Client: How does a small protein grip the exposed edge of a β-sheet, where backbone groups need hydrogen-bond partners and oily side chains lie close to charged ones? My target is the protein-export chaperone SecB from Lachnospiraceae.

Target sequence: MDCVLKLNALVFDDITFKRLGMHSDNELEISFSVSIGTNIADQDIKKVSVKVLGEKREEYSFEIQASGFFSFEGNAEDSIIQQNAVAIVMPYIRSEVSLLTAQPGVEPVVIPPLNIAEMMSDNKR

Starting minibinder: GESDEWATQRFTFRLRLFPEPDGKIKIIVEVWYEGDDEPRTFTYIFDEDTDELERIEVEEERRF

Here is the predicted structure of the unmutated complex.
Amino acid sequence: MDCVLKLNALVFDDITFKRLGMHSDNELEISFSVSIGTNIADQDIKKVSVKVLGEKREEYSFEIQASGFFSFEGNAEDSIIQQNAVAIVMPYIRSEVSLLTAQPGVEPVVIPPLNIAEMMSDNKR
Amino acid sequence: GESDEWATQRFTFRLRLFPEPDGKIKIIVEVWYEGDDEPRTFTYIFDEDTDELERIEVEEERRF
């Protein structure tokens, strides 16, 4: 309870949507490439970069690139700070996916709130 | 930062969403940590009506 992780800035570096065709029954596949950076000169400064690639074959594709910049105050393990930073960025990504798919001729997509801590927890790798 | 240097860690995950009867969605999540050859897999059932996400353990997902 003695820790503060502050989101100082979040930007979308790229947002694209491309319609490939009319409606299809293909599955939607969404890939997330997450990079978590710690500033070399100041360990309390973190950056989360996410590249999102979505594809519903024969219907549409999209790409989102986002960067979140954080400052941390307190005493916690780096892995916990990283998990929380990613968890803070993900709702913004989910909102953008919802906006990109909330258009005529497209069935809206809502990515559910995934358990980031569970997905990022130590798996001895 | 343009001029900053960062020590980075990476991971990737992929979601595949499959509509199910009763308005539920099956979600298969594969997670790769930096350096991994094989993903760790999570399977969830999401209920759009209640906004509830439940993790399940399954071996029978091969039939989609």

Consultant: The starting design lays its first strand along the target's strand from Leu28 to Thr38, while its other strands cover the stretch from Pro112 to Met120. All structures and binding outcomes here are computed predictions, not measurements. Each variant mutates the binder and is compared with the reference, the best design so far.

Client: Do E5Q, F13K, Y33M and D36V together reduce binding?

Consultant: Yes, predicted binding falls sharply, and no reliable pose emerges. Binder Phe13, on the first strand, normally rests against target Phe32, Met90 and Met119. Putting a charged lysine in that oily patch is a plausible cause, though the other mutations may contribute.

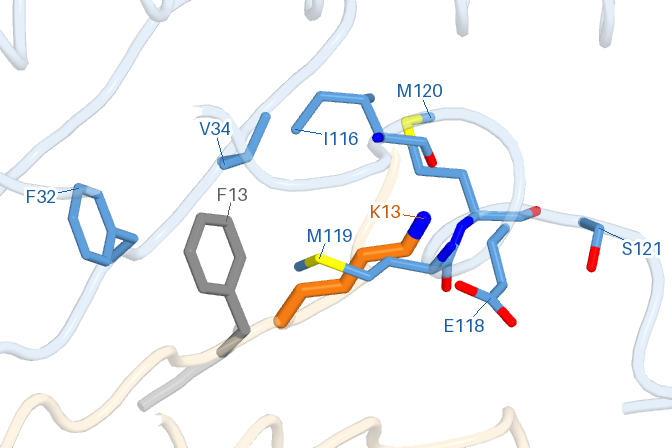
F13K, with the variant laid onto the earlier pose near target Phe32 and Met119; old side chains are gray, new ones orange and target residues blue. These views use one predicted model apiece and draw its polar contacts as dashes; only those that persist from model to model count as bonds in the text.

Client: Is A7G, R14M, R40L and F64V a gain, a loss or neutral?

Consultant: A predicted loss. Binder Gly7 keeps its backbone bond to target Thr38, but glycine's flexibility may loosen the first strand. Methionine at binder position 14 also gives up a salt bridge to target Glu29. Neither effect is isolated.

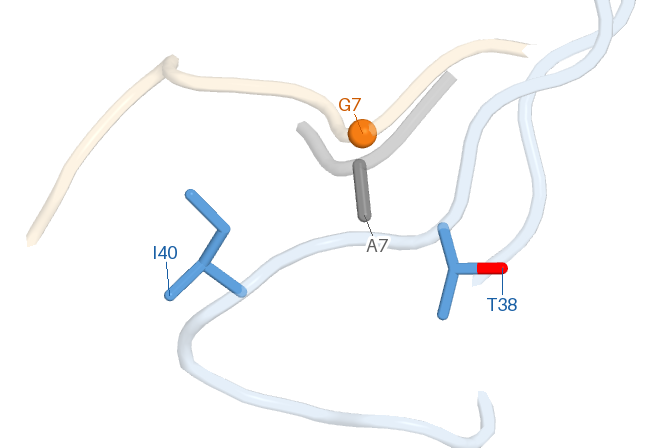
A7G beside target Thr38 and Ile40.

Client: Assume E5G and T12F are introduced. Is binding predicted to drop?

Consultant: No, it is predicted to rise greatly, and this becomes the reference. Binder Gly5, in the loop before the first strand, loses side-chain contact with target Ile40 but retains the backbone bond. Binder Phe12 lies against target Ser33, which threonine only grazed. A more adaptable loop or a broader contact could each help.

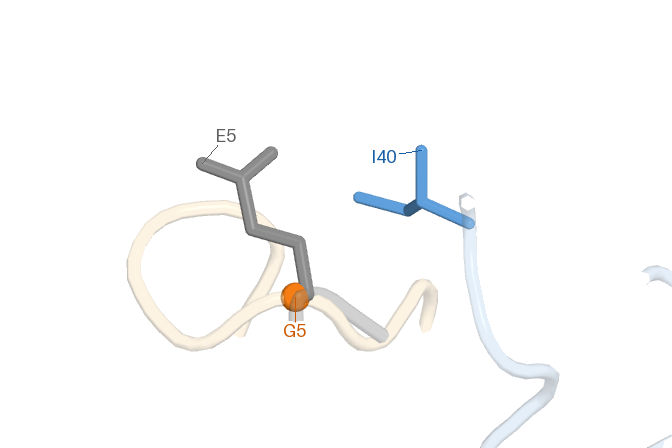
E5G next to target Ile40.

Client: Do Q9L and F13I weaken binding?

Consultant: No, they strengthen it in the prediction, and both carry forward. Binder Leu9 gives up a hydrogen bond to target Gln82. Binder Ile13 stays against target Phe32 but no longer reaches Val34, Met90 or Met119. Fewer contacts hardly explain a gain, though isoleucine is still hydrophobic and its branched shape suits a strand.

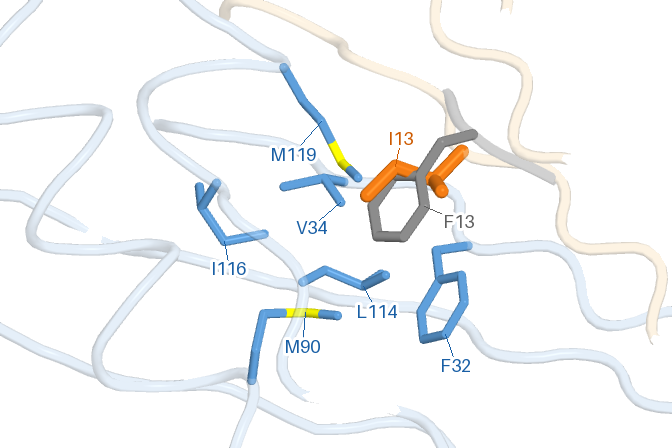
F13I among target Phe32, Val34, Met90 and Met119.

Client: How would you label W6Y with V31Y?

Consultant: As a computed loss. Binder Trp6, at the start of the first strand, spreads across target Gly37 to Asn39 and Ile45 to Lys47. The smaller tyrosine lets go of Ile45 and Lys46. On the binder's second strand, Tyr31 adds contact with target Met120, but its bulk could also be unwelcome.

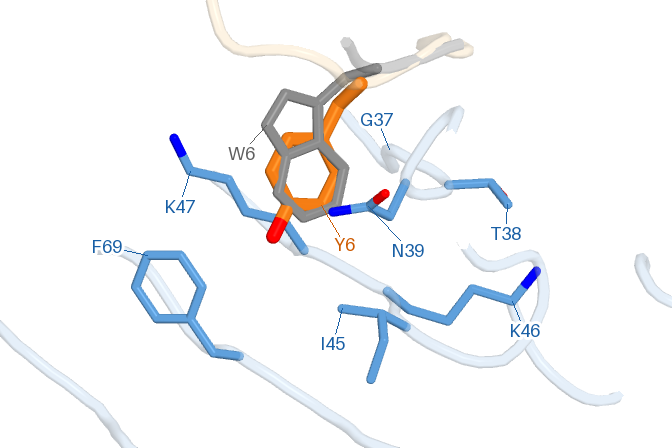
W6Y against target Gly37 to Asn39 and Ile45 to Lys47.

Client: With E34A and R40H, should I expect a drop?

Consultant: Yes, a large predicted drop. Binder Arg40, on the third strand, forms a salt bridge with target Asp122 and a hydrogen bond to the backbone of Met119. Histidine, shorter and mostly uncharged, keeps neither, which may be the cost. Binder loop position 34 has no lasting contact with either side chain.

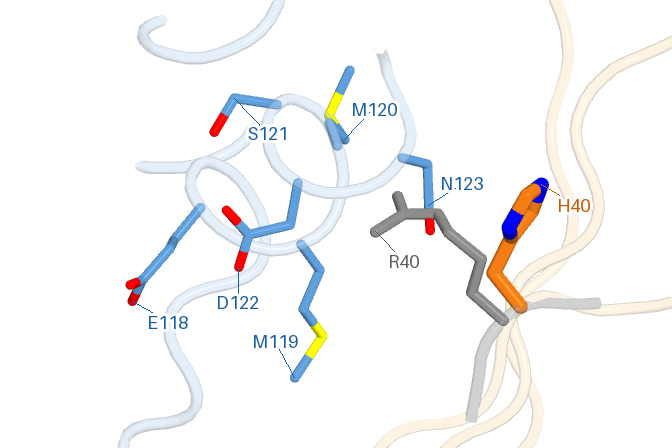
R40H near target Met119 and Asp122.

Client: Does the combination E2S, I13N, L17H and E48V reduce binding?

Consultant: Yes, heavily, by the prediction. Binder Asn13 still meets target Phe32, but brings a polar amide to an oily surface. At the far end of that strand, binder His17 loses leucine's backbone bond and side-chain contact with target Leu28. Either could be responsible.

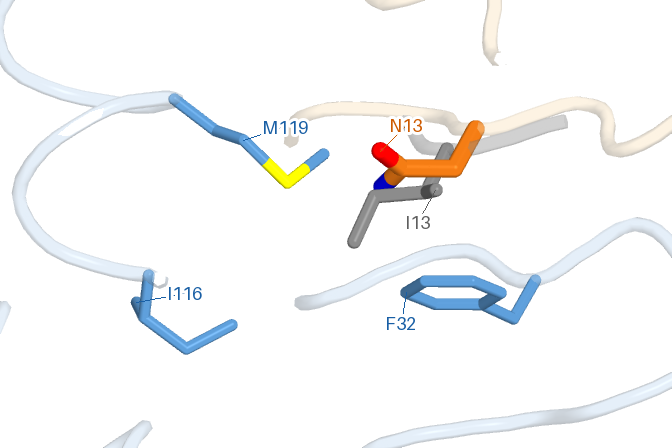
I13N near target Phe32, Ile116 and Met119.

Client: Gain, loss or neutral for I13T, F18A, E34D and R55S?

Consultant: A large modelled loss. Binder Thr13 keeps its contacts with target Phe32 and is branched like isoleucine, so its polarity may matter. Binder Ser55, on the fourth strand, also loses arginine's salt bridge to target Glu118, while Ala18 still touches target Glu27. The blame cannot be divided.

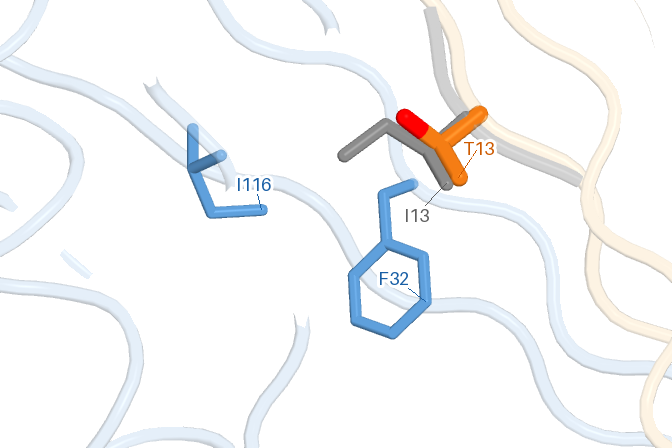
I13T beside target Phe32 and Ile116.

Client: Suppose L9Y and R14E go in. Does binding fall?

Consultant: No, it is predicted to stay about level, so the reference stands. Binder Tyr9 adds contacts with target Ile36, Gln82 and Arg125, including a hydrogen bond to Gln82. Binder Glu14 replaces the salt bridge to target Glu29 with a like-charge encounter. The effects may cancel, or both may be small.

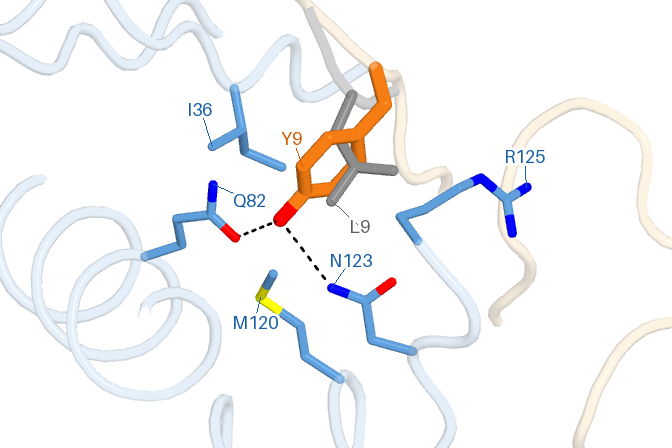
L9Y near target Ile36, Gln82 and Arg125.

Client: Do D36S and D51P cost any binding?

Consultant: Yes, the prediction is weaker. Binder loop residue Asp36 pairs with target Arg125, and neutral serine does not. Proline at binder position 51 removes a backbone NH and may distort the fourth strand, where Arg55 loses its salt bridge to target Glu118.

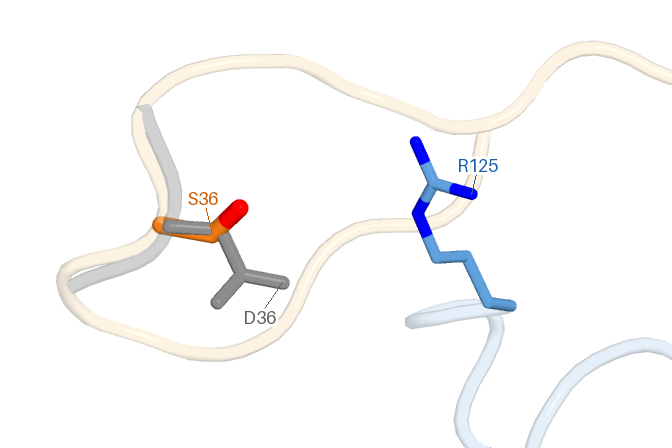
D36S and target Arg125.

Client: What label fits Y33A with G35M?

Consultant: A predicted loss. Binder Tyr33, on the second strand, hydrogen-bonds to the backbone of target Met120, which alanine cannot reach. Binder Met35 makes no lasting contact, but replacing glycine may reshape the loop; the neighbouring Asp36 loses its pairing with target Arg125.

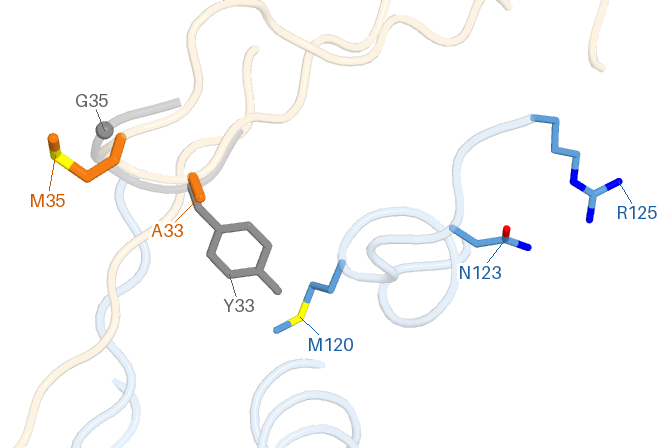
Y33A and G35M near target Met120, Asn123 and Arg125.

Client: If E2D and A7I are introduced, is a drop expected?

Consultant: No, predicted binding barely moves, and neither is kept. Binder Ile7 preserves the backbone bond to target Thr38 and gains contact with Ile40, while the shorter binder Asp2 nearly loses touch with that same residue. It looks like an even exchange.

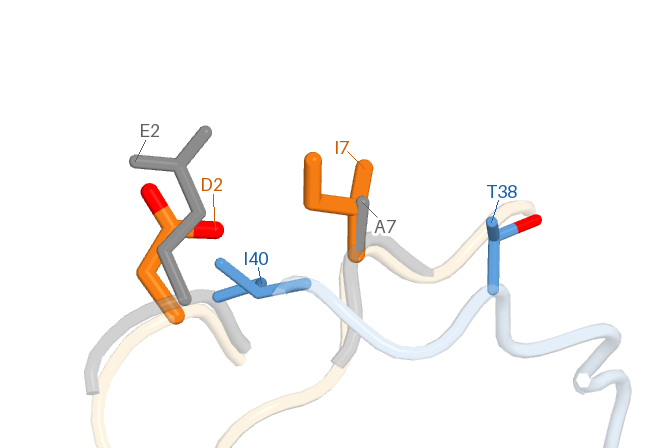
A7I and E2D beside target Thr38 and Ile40.

Client: Do F11I, F12I, I13T and L17Q reduce binding?

Consultant: Yes, the computed decline is steep. All lie on the first strand and keep their existing backbone bonds. Binder Ile11 trades target Met119 for Ile116, and binder Gln17 leaves target Ile30, though it bonds to the backbone of Pro108 and Val110. With Thr13 as well, the strand becomes less hydrophobic, which may outweigh those new bonds.

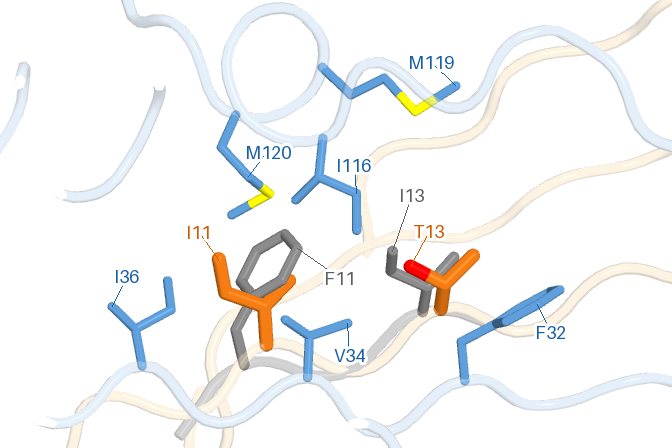
F11I and I13T among target Phe32, Ile116, Met119 and Met120.

Client: How do you classify F18I, R40T, R55F and E60R?

Consultant: As a predicted gain, making this the new reference. Binder Thr40 hydrogen-bonds to target Asp122, while Arg60, in the binder's tail, takes over the salt bridge. That may be why losing Arg40 is tolerated here, unlike with histidine. Binder Ile18 still touches target Glu27, and Phe55 has no lasting contact. The salt bridges to target Glu118 and Arg125 both disappear, so neither seems essential.

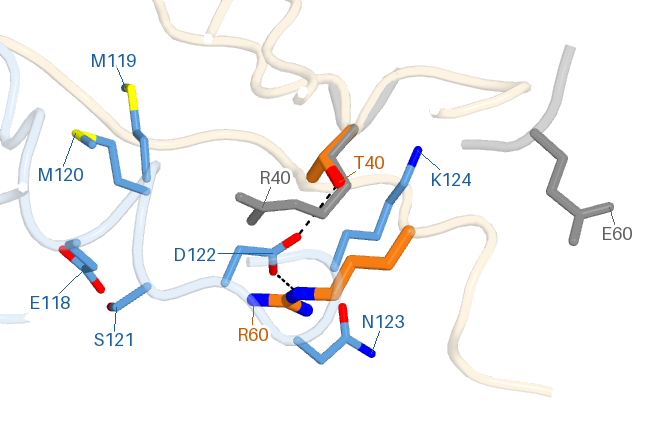
R40T and E60R around target Asp122.

Client: Assume G5S, T8M, L9F and R16W. Is binding predicted to drop?

Consultant: Yes, by a wide margin. Binder Met8 extends to target Ile36 and Gly37, and binder Phe9 adds contacts with target Ile36 and Gln82. However, binder Trp16 cannot keep arginine's salt bridge to target Glu27, and Ser5 restricts a loop that glycine left flexible. Either might outweigh the extra contact.

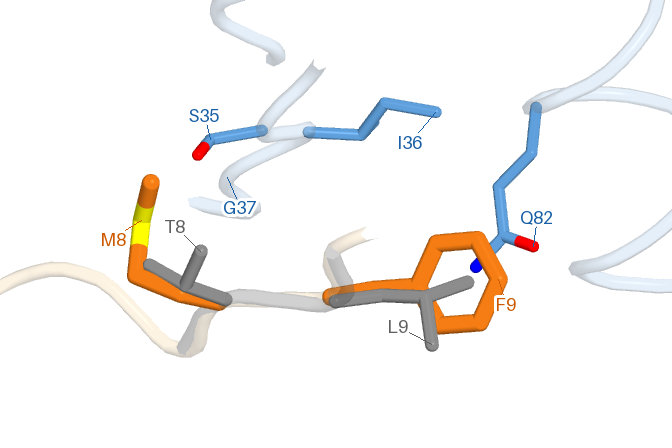
L9F and T8M near target Ser35, Ile36, Gly37 and Gln82.

Client: Is binding reduced by F11W, L15I, L17R and R62Q?

Consultant: Yes, it is predicted to weaken. Binder Trp11 reaches further, to target Ile36 and Val86, but binder Ile15 loses leucine's contact with target Ile111. Binder Arg17 keeps its backbone bond while placing a charge against hydrophobic target Val109, another possible penalty.

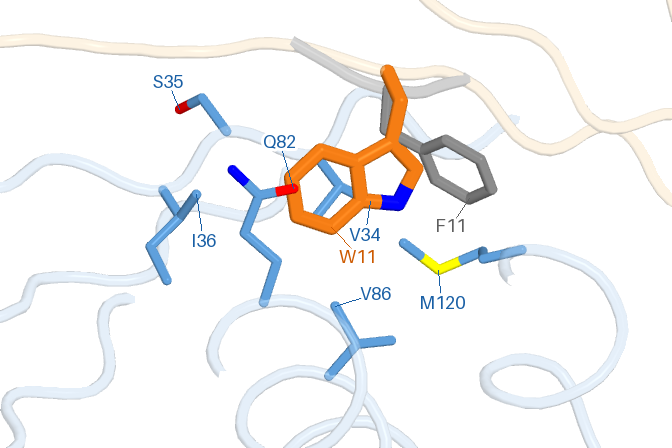
F11W among target Val34, Ile36, Val86 and Met120.

Client: Gain, loss or neutral for A7R and T8V?

Consultant: Neutral in the prediction, leaving the reference unchanged. Binder Arg7 keeps the backbone bond to target Thr38 and adds a hydrogen bond to Gln43. Binder Val8 rests on target Ser35 just as threonine does. Position 7 appears to accept quite different side chains.

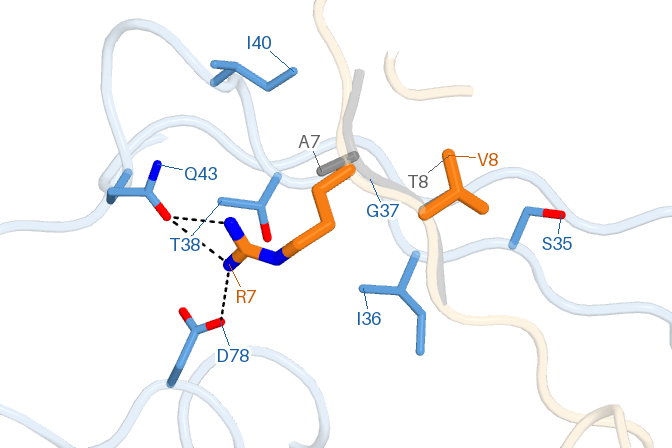
A7R and T8V near target Ser35, Thr38 and Gln43.

Client: With W6T and L17H in place, does binding drop?

Consultant: Yes, a large drop is predicted, and the pose shifts. Binder Thr6 only brushes target Ile36 and Gly37, giving up tryptophan's broad footprint, and the nearby backbone bonds to target Thr38 and Ile40 are lost. Binder His17 loses its bond to target Leu28. Changing both ends of the strand apparently lets it slip.

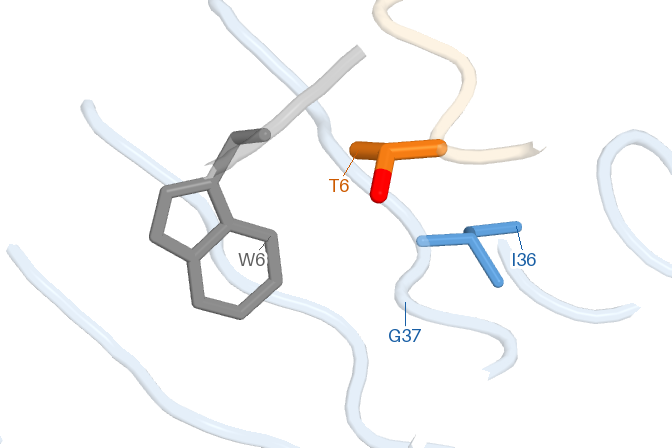
W6T near target Ile36 and Gly37, with the old binder laid onto the new pose.

Client: Which design comes out best overall?

Consultant: The one carrying E5G, Q9L, T12F, F13I, F18I, R40T, R55F and E60R. Its predicted binding is far better than the starting design's, and its interface is modelled with confidence.

Final sequence: GESDGWATLRFFIRLRLIPEPDGKIKIIVEVWYEGDDEPTTFTYIFDEDTDELEFIEVERERRF

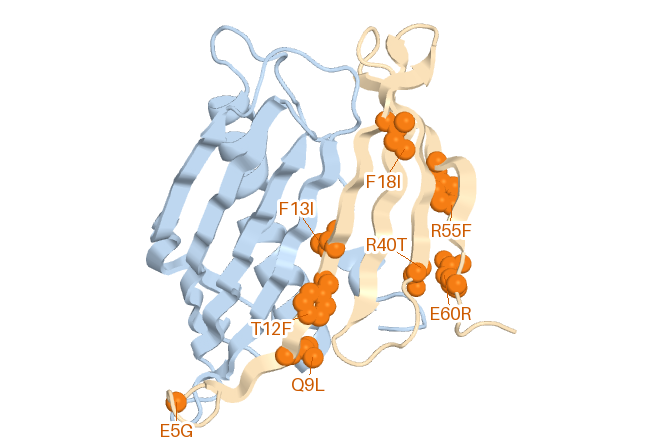
The final complex, with the target pale blue, the binder pale orange and side chains that differ from the start as orange spheres.

Client: So what does this target want from a binder?

Consultant: The predictions favor a strand paired backbone to backbone with the target from Leu28 to Ile40. On the binder, they favor a broad aromatic at position 6, preferably tryptophan, and hydrophobic side chains at 11, 13, 15 and 17, with Phe11 and Ile13 meeting target Val34, Met120, Phe32 and Ile116. Gly5 and Phe12 bring the largest predicted gain as a pair.

Beyond that strand, the best design covers target Pro112, Leu114 and Met119 with hydrophobic side chains and bonds binder Tyr33 to the backbone of target Met120. It also supplies arginines for target Asp122 and Glu27, the former from binder position 60 and the latter from 16.

The predictions argue against polar or charged residues at binder positions 13 and 17, shrinking Trp6, or leaving target Asp122 without a partner. Extra contact around binder positions 7 to 9 brings no clear benefit. Because the mutations always come in groups, each of these preferences remains an inference.